A phenylalanine, flanked by a methionine, an isoleucine and several arginines, marks the site examined here on albonoursin synthase from Streptomyces noursei. Every structure and binding effect below comes from computation rather than experiment.

Target: MRRHPSHSPYRGGCEVRPKRRGLMLAHSSSESPPESLPDAWTVLKTRTAVRNYAKEPVDDALIEQLLEAMLAAPTASNRQAWSFMVVRRPAAVRRLRAFSPGVLGTPAFFVVACVDRSLTDNLSPKLSQKIYDTSKLCVAMAVENLLLAAHAAGLGGCPVGSFRSDIVTSMLGIPEHIEPMLVVPIGRPATALVPSQRRAKNEVVNYESWGNRAAAPTA

Starting minibinder, 94 residues: MIEIEETEEYITLRLIETSKKGREKLEAQKDEYLKYLGNLLLAEDNENEDSYVSFSEEKGENSVIIEITVTASDEESRDDALFALKLYEKLANK

Predicted starting complex, target first:
């Protein structure tokens, strides 16, 4: 018998590291989540854009939970080159909607998702552009987390890029090194959700080499 | 030159541009300013139908004067109008 009787697949420090204990702290430090959360696959597959909202307000504790989910999104090298504005006072919501032509209904609140350009102040132009481009992707991923969390909570939103940056920055007092990327209205859907039509997977997914649309392995 | 005049009945923003750059910027943006102000004060769910926005423009040889006047019949609409006109003042000064 050459087998070792002791199998400890979990020995090592990574299981005991507190790295992801922020999830536990977020859960314990916020309003209780719903007694049962929707299955993650259901949330991912059923989330859709919501552009018309009920007048029902959204509780501040729920907004904070959504922000925690948003901030869990990945960033390159953990740079977190982002900043966010939450706009929830009724007059401020009314004003931002009026000055954001891509926003069709009056939401319960907004999140304005921004890139923080200050991380590249002392870098070469080529490196600064690369970090900036990556930061825009990271902000987009954070907004998707926000929209998924909103959907799981019975809310909905829409990422809106059709706005004038100079208007939003002047309105909200956003400094020059912070650049708004998306205006995100969020609220309870006023109407039943309508799934978006999707292109077939074999039109947009390629395997191994470009043009190979079949999932079955050839080897 | 930017002036905001406020009376009991109306609020007027007056924009006076004399530089070529300032005149071109103002001409490019004026219609959009009126649109946003309309979105704010004349929204379908606004119960106060007495609010309105008027616009006048005077072009001289080396100047453009734009006047935007808002008549608002309640305090909330008046606060919104003042907010919007002060925002335009900030944008014009950039």
């Amino acid at each position: 018998m050459r087998r070792h009787p002791s199998h400890s697949p979990y020995r090592g420090g990574c299981e005991v590291r507190p790295k992801r204990r922020g999830l536990m702290l977020a859960h314990s430090s916020s309003e209780s989540p719903p007694e049962s959360l929707p299955d993650a696959w259901t949330v991912l597959k059923t989330r859709t854009a919501v552009r018309n909202y009920a007048k029902e307000p959204v509780d501040d504790a729920l907004i904070e939970q959504l922000l925690e989910a948003m901030l869990a999104a990945p960033t390159a090298s953990n740079r977190q080159a982002w900043s966010f504005m939450v706009v929830r006072r009724p007059a401020a919501v009314r004003r931002l909607r009026a000055f954001s032509p891509g926003v069709l209904g009056t939401p319960a609140f907004f999140v304005v998702a921004c890139v923080d350009r200050s991380l590249t102040d002392n870098l070469s132009p080529k490196l600064s552009q690369k970090i900036y481009d990556t930061s825009k992707l990271c902000v987009a991923m954070a907004v998707e987390n926000l929209l998924l969390a909103a959907h799981a909570a019975g809310l909905g939103g829409c990422p809106v890029g059709s706005f004038r940056s100079d208007i939003v920055t002047s309105m909200l007092g956003i400094p020059e090194h912070i650049e708004p990327m998306l205006v995100v209205p969020i609220g309870r859907p006023a109407t039943a959700l309508v799934p978006s039509q999707r292109r077939a997977k074999n039109e947009v997914v390629n395997y191994e080499s470009w043009g190979n649309r079949a999932a079955a392995p050839t080897a | 030159m930017i002036e905001i005049e406020e009376t009991e009945e109306y609020i007027t923003l007056r924009l006076i541009e004399t530089s070529k750059k300032g005149r071109e910027k103002l001409e490019a943006q004026k219609d959009e300013y009126l649109k946003y102000l309309g979105n704010l004060l004349l929204a379908e769910d606004n119960e106060n139908e007495d609010s309105y926005v008027s616009f006048s423009e005077e072009k001289g040889e080396n100047s453009v004067i734009i006047e935007i006047t808002v008549t608002a019949s309640d305090e909330e609409s008046r606060d919104d109008a003042l907010f919007a006109l002060k925002l335009y003042e900030k944008l014009a000064n950039k």

That phenylalanine, target F99, meets Y36 from the binder's first helix and A84, L87 and Y88 from its second. Each round edits the template, meaning the best design so far, and is compared with it.

## Round 1: N39E/A84I

Binder N39 hydrogen-bonds to the backbone of target A98, and binder A84 rests against target F99. The pair is predicted to be very harmful and is dropped. No reliable pose emerges. Glutamate cannot donate a hydrogen bond as asparagine can, and isoleucine may crowd F99, so either could be responsible.

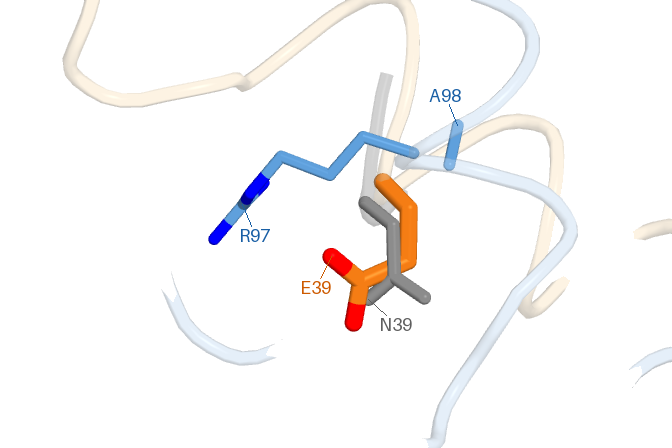
N39E, with the old side chain in gray, the new one in orange, and target R97 and A98 in blue. Each close-up shows one of several predicted models, with close polar atoms joined by dashes; some don't hold up in repeat predictions, and the text doesn't count them.

## Round 2: F83E/L91S

On the second helix, F83 lies against target R95 and M171, and L91 against target D166 and I167. Predicted affinity is far lower, so the template stays. The binder cannot be placed with confidence, plausibly because two hydrophobic contacts turn polar at once.

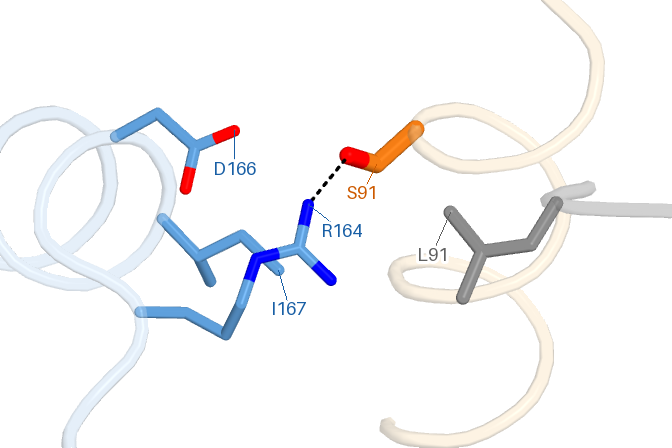
L91S near target R164, D166 and I167, with the old binder overlaid on the new pose.

## Round 3: G60L

G60, in the third strand, has no lasting target contact. The edit is expected to help greatly and enters the template. Leucine only grazes target Y10, but the pose shifts: binder Q29, L42 and N46 gain contacts with target R164, V16 and R21, respectively, while binder A84 leaves F99. So light a touch hardly explains the gain. Leucine may instead steady the strand, which flexible glycine supports poorly.

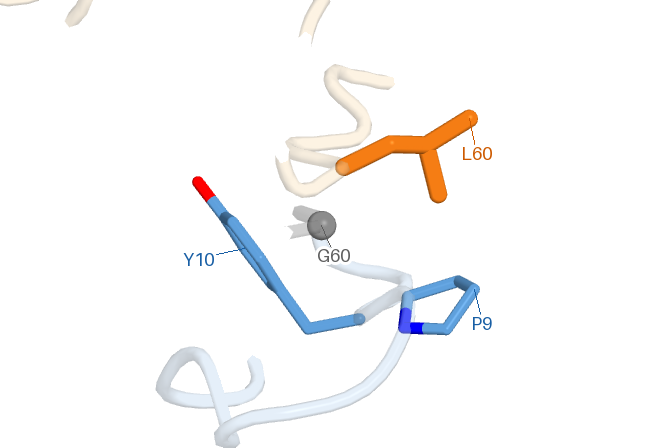
G60L near target P9 and Y10, with the old binder overlaid.

## Round 4: E58Y/K94Y

E58, in the third strand, forms a salt bridge with target R11, and the binder's terminal K94 hydrogen-bonds to target S170. These edits are expected to hurt badly and are set aside. Neither tyrosine holds a contact in the shifted pose, suggesting that the rings cannot replace the charged groups.

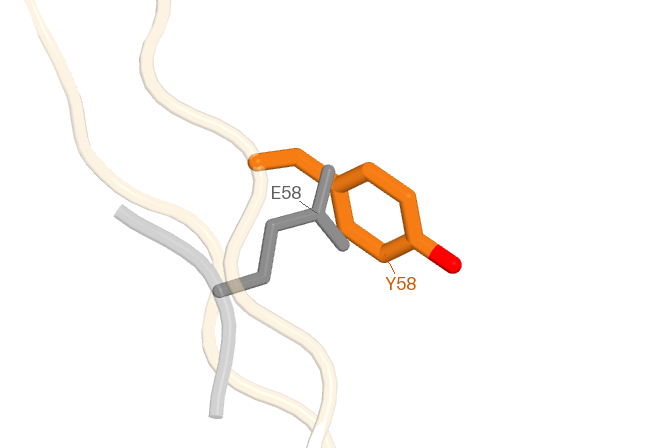
E58Y with the old binder overlaid and no target residue close enough to draw.

## Round 5: K59H/L87V

Strand residue K59 leans on target Y10 and pairs with it backbone to backbone; helical L87 sits among target F99, S170 and M171. Predicted affinity is much lower, and the template stands. No dependable pose remains. Valine's shorter reach and poorer fit to a helix may matter, but histidine could also disturb the pairing.

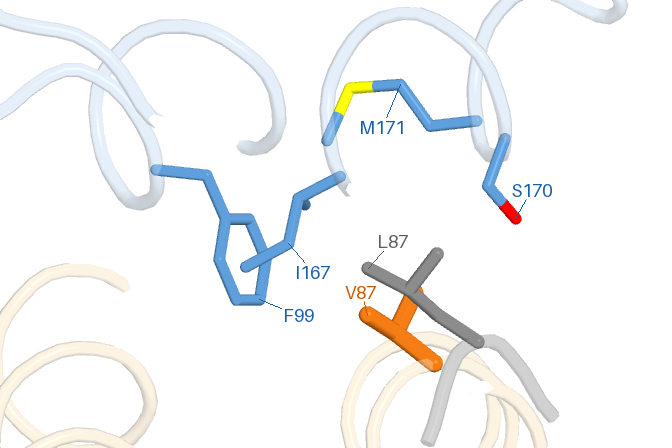
L87V beside target F99, I167, S170 and M171.

## Round 6: Y33Q

Y33, on the first helix, only brushes target R164. Glutamine is predicted to be very harmful and is discarded. The pose becomes uncertain, which that faint contact does not explain; perhaps the ring supports the binder's own fold.

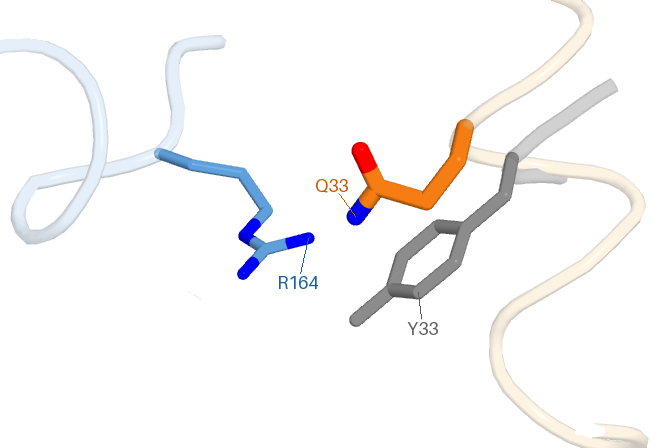
Y33Q near target R164, with the old binder overlaid.

## Round 7: L87F

Binder L87 contacts target F99, S170 and M171. The edit is expected to hurt, so leucine stays. Phenylalanine keeps those partners and adds target I167, but the binder shifts, gaining some contacts while losing those with target V16, P18 and R20. In this template, accommodating the ring may cost more than it returns.

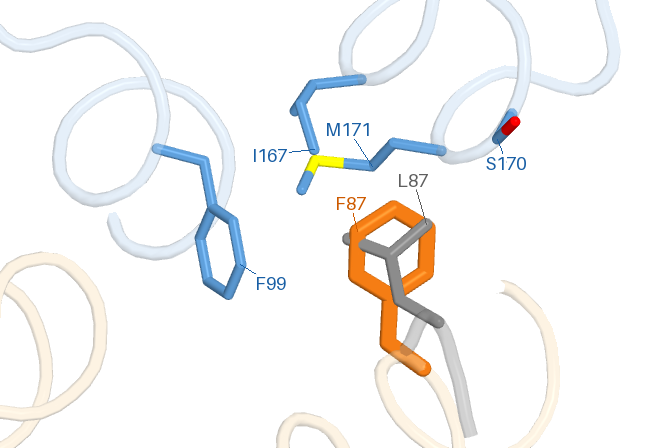
L87F among target F99, I167, S170 and M171.

## Round 8: Q29E

Q29, on the first helix, hydrogen-bonds to target R164. The edit is predicted to be harmless, though no improvement, and is not kept. Glutamate makes a salt bridge with R164 in a different pose, so the arginine seems to accept either partner.

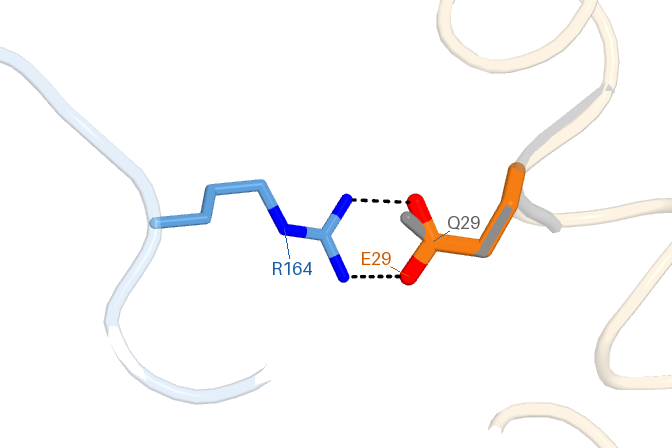
Q29E beside target R164, with the old binder overlaid.

## Round 9: S19K/E76I

Loop residue S19 has no stable target contact, while E76, on the second helix, forms a salt bridge with target R94. Predicted affinity is slightly higher, and both edits join the template. Binder K19 finds no partner, I76 just grazes R94, and a shift removes contacts with target V16, R20 and R21. The contacts do not explain the gain.

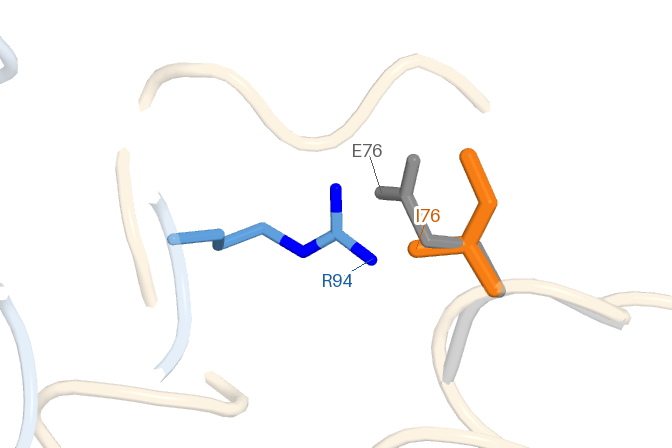
E76I beside target R94, with the old binder overlaid.

## Round 10: N46D/E57F

Neither loop residue N46 nor strand residue E57 now touches the target consistently. Predicted affinity is about the same, and the template is retained. D46 settles against target P5 and F57 brushes target M1, while binder L40 slips off target R94. Gains and losses may cancel.

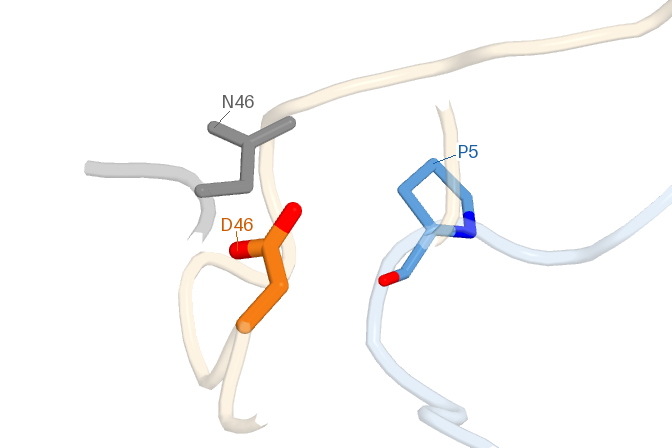
N46D beside target P5, with the old binder overlaid.

## Round 11: K35S/A43D

K35, on the first helix, has no regular target partner, and loop residue A43 lightly touches target R97. The pair is predicted to be slightly helpful and is carried forward. The pose shifts and D43 forms a salt bridge with R97, while S35 remains unengaged. The charge pairing is a plausible cause, though the edits are not tested apart.

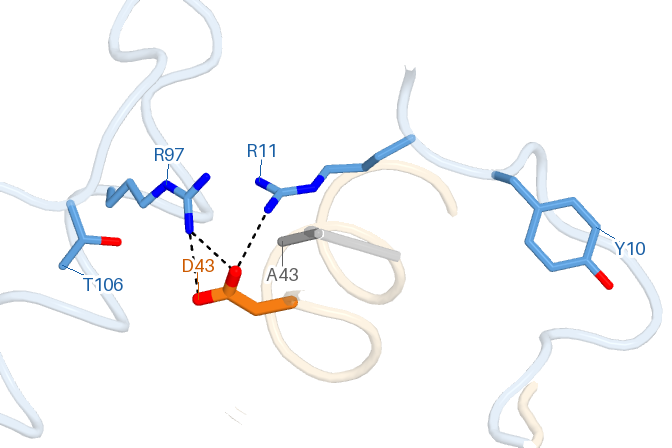
A43D with target Y10, R11, R97 and T106.

## Round 12: Y36S/N46Y

Binder Y36 lies across target F99, P101 and I167, and binder N46 now skims target R3. The combination is expected to hurt severely and is dropped. Serine retains only F99, Y46 holds no contact, and binder N39 loses its hydrogen bond as the pose moves. Losing the broad ring at position 36 probably contributes.

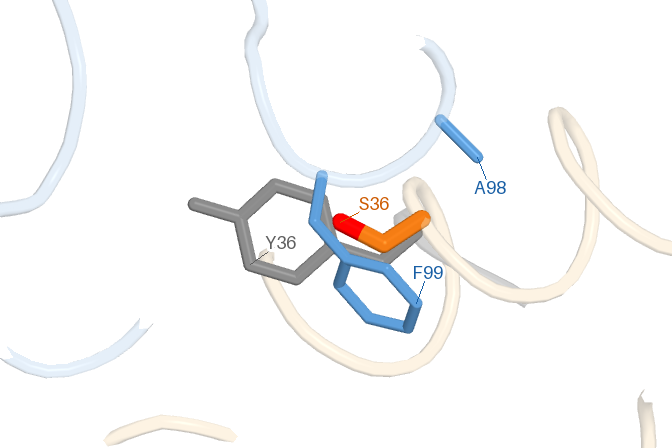
Y36S near target A98 and F99, with the old binder overlaid.

## Round 13: D45Y/L87F

Loop residue D45 grazes target K55 and T106, and binder L87 still meets target F99, S170 and M171. Together the edits are predicted to be neutral, leaving the template as it is. Y45 packs more fully against both partners and F87 again adds target I167, which binder Y36 loses. Tyrosine may offset the cost seen in round 7, but the template has also changed since then.

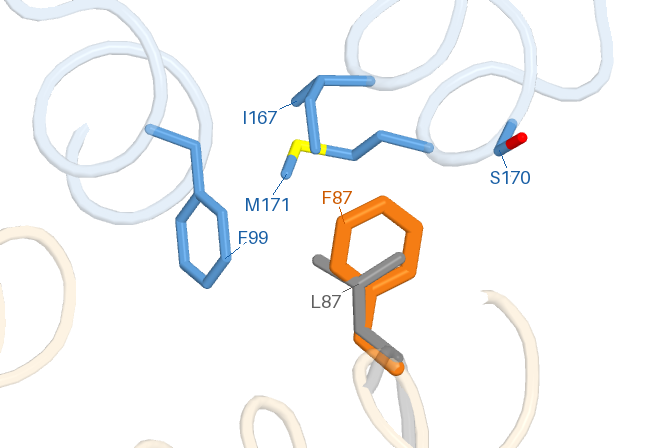
L87F among target F99, I167, S170 and M171, with the old binder overlaid.

## Round 14: N48D/I65T

Loop residue N48 brushes target R3; I65, in the fourth strand, has no persistent target contact. Predicted affinity is slightly lower, and neither edit is kept. Neither new residue engages the target, and the shifted binder loses the bridge from D43 to target R97, which may account for the dip.

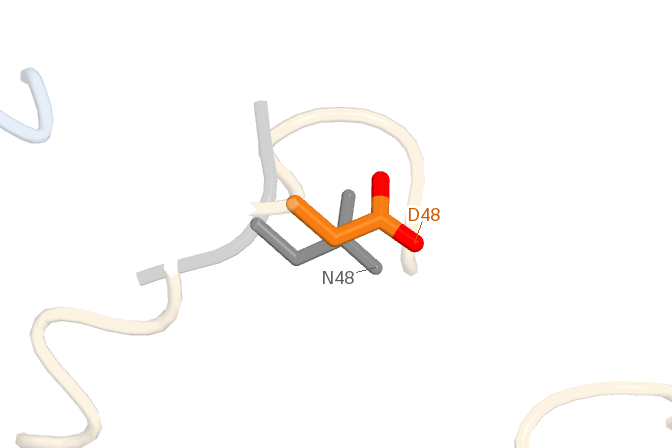
N48D, with no target residue close enough to draw.

## Round 15: L41D

L41, on the first helix, hydrogen-bonds through its backbone to target R3. Aspartate is predicted to be harmful, so leucine remains. That bond disappears, along with the D43 salt bridge and binder L40's packing against target R94 and R95. The leucine side chain may help position this whole stretch.

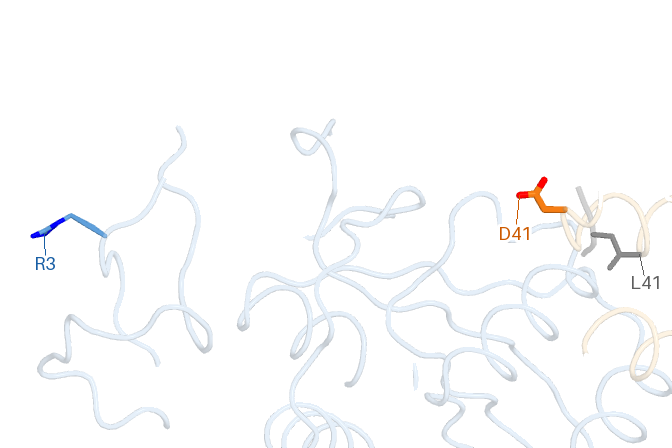
L41D near target R3.

## Round 16: K30R/N46H

K30, on the first helix, makes no sustained target contact, and binder N46 grazes target R3. Predicted affinity is far lower, and the pair is discarded. Histidine brushes target R94 in a shifted pose lacking the hydrogen bonds from binder Q29 and N39. Those losses may matter, but cannot be assigned to either edit.

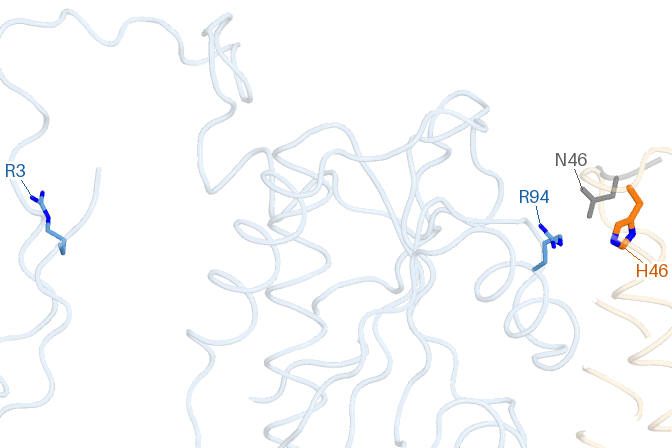
N46H with target R3 and R94.

## Round 17: F55Y

F55, in the third strand, rests on target P5. The edit is expected to hurt greatly and is not adopted. Tyrosine leaves P5, and the binder shifts, parting its Q29 from target R164 and its Y88 from target F99 despite new contacts nearby. The added hydroxyl may be poorly tolerated in a nonpolar setting.

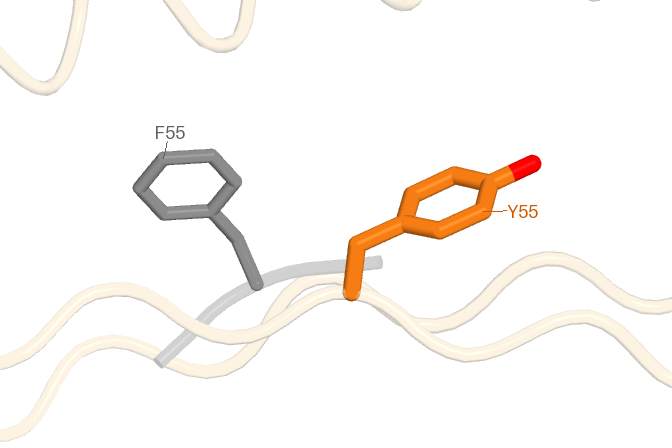
F55Y with the old binder overlaid and no target residue close enough to draw.

## The final design

The best design comes from round 11 and carries S19K/K35S/A43D/G60L/E76I. Its predicted affinity is far higher than the starting design's, with G60L the largest step, and its interface is modelled with confidence.

Final sequence: MIEIEETEEYITLRLIETKKKGREKLEAQKDEYLSYLGNLLLDEDNENEDSYVSFSEEKLENSVIIEITVTASDEISRDDALFALKLYEKLANK

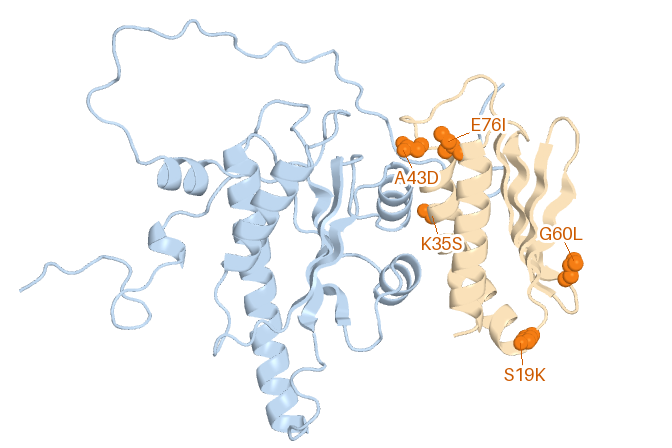
The final complex, with the target in pale blue, the binder in pale orange and the side chains that differ from the start as orange spheres.

## What the target wants

The predictions favor large hydrophobic side chains over target F99 and its neighbors. Binder Y36, L87 and Y88 surround the ring, F83 covers target R95 and M171, and L40 lies against target R94, R95 and A98. Farther out, they prefer phenylalanine at binder position 55, against target P5.

Around this core, they favor acidic or polar partners for the target's arginines: binder D80 for R94 and R95, D43 for R97, and E32 plus glutamine or glutamate at position 29 for R164. Binder N39 hydrogen-bonds to target A98, and binder K90 and K94 to target S170. Leucine at binder positions 41 and 60 and tyrosine at 33 are also preferred, despite little side-chain contact.

The predictions argue against making the hydrophobic core smaller or more polar, adding a hydroxyl to binder F55, or placing an acid at position 41. They also favor judging the whole pose, since an added contact can come with losses elsewhere.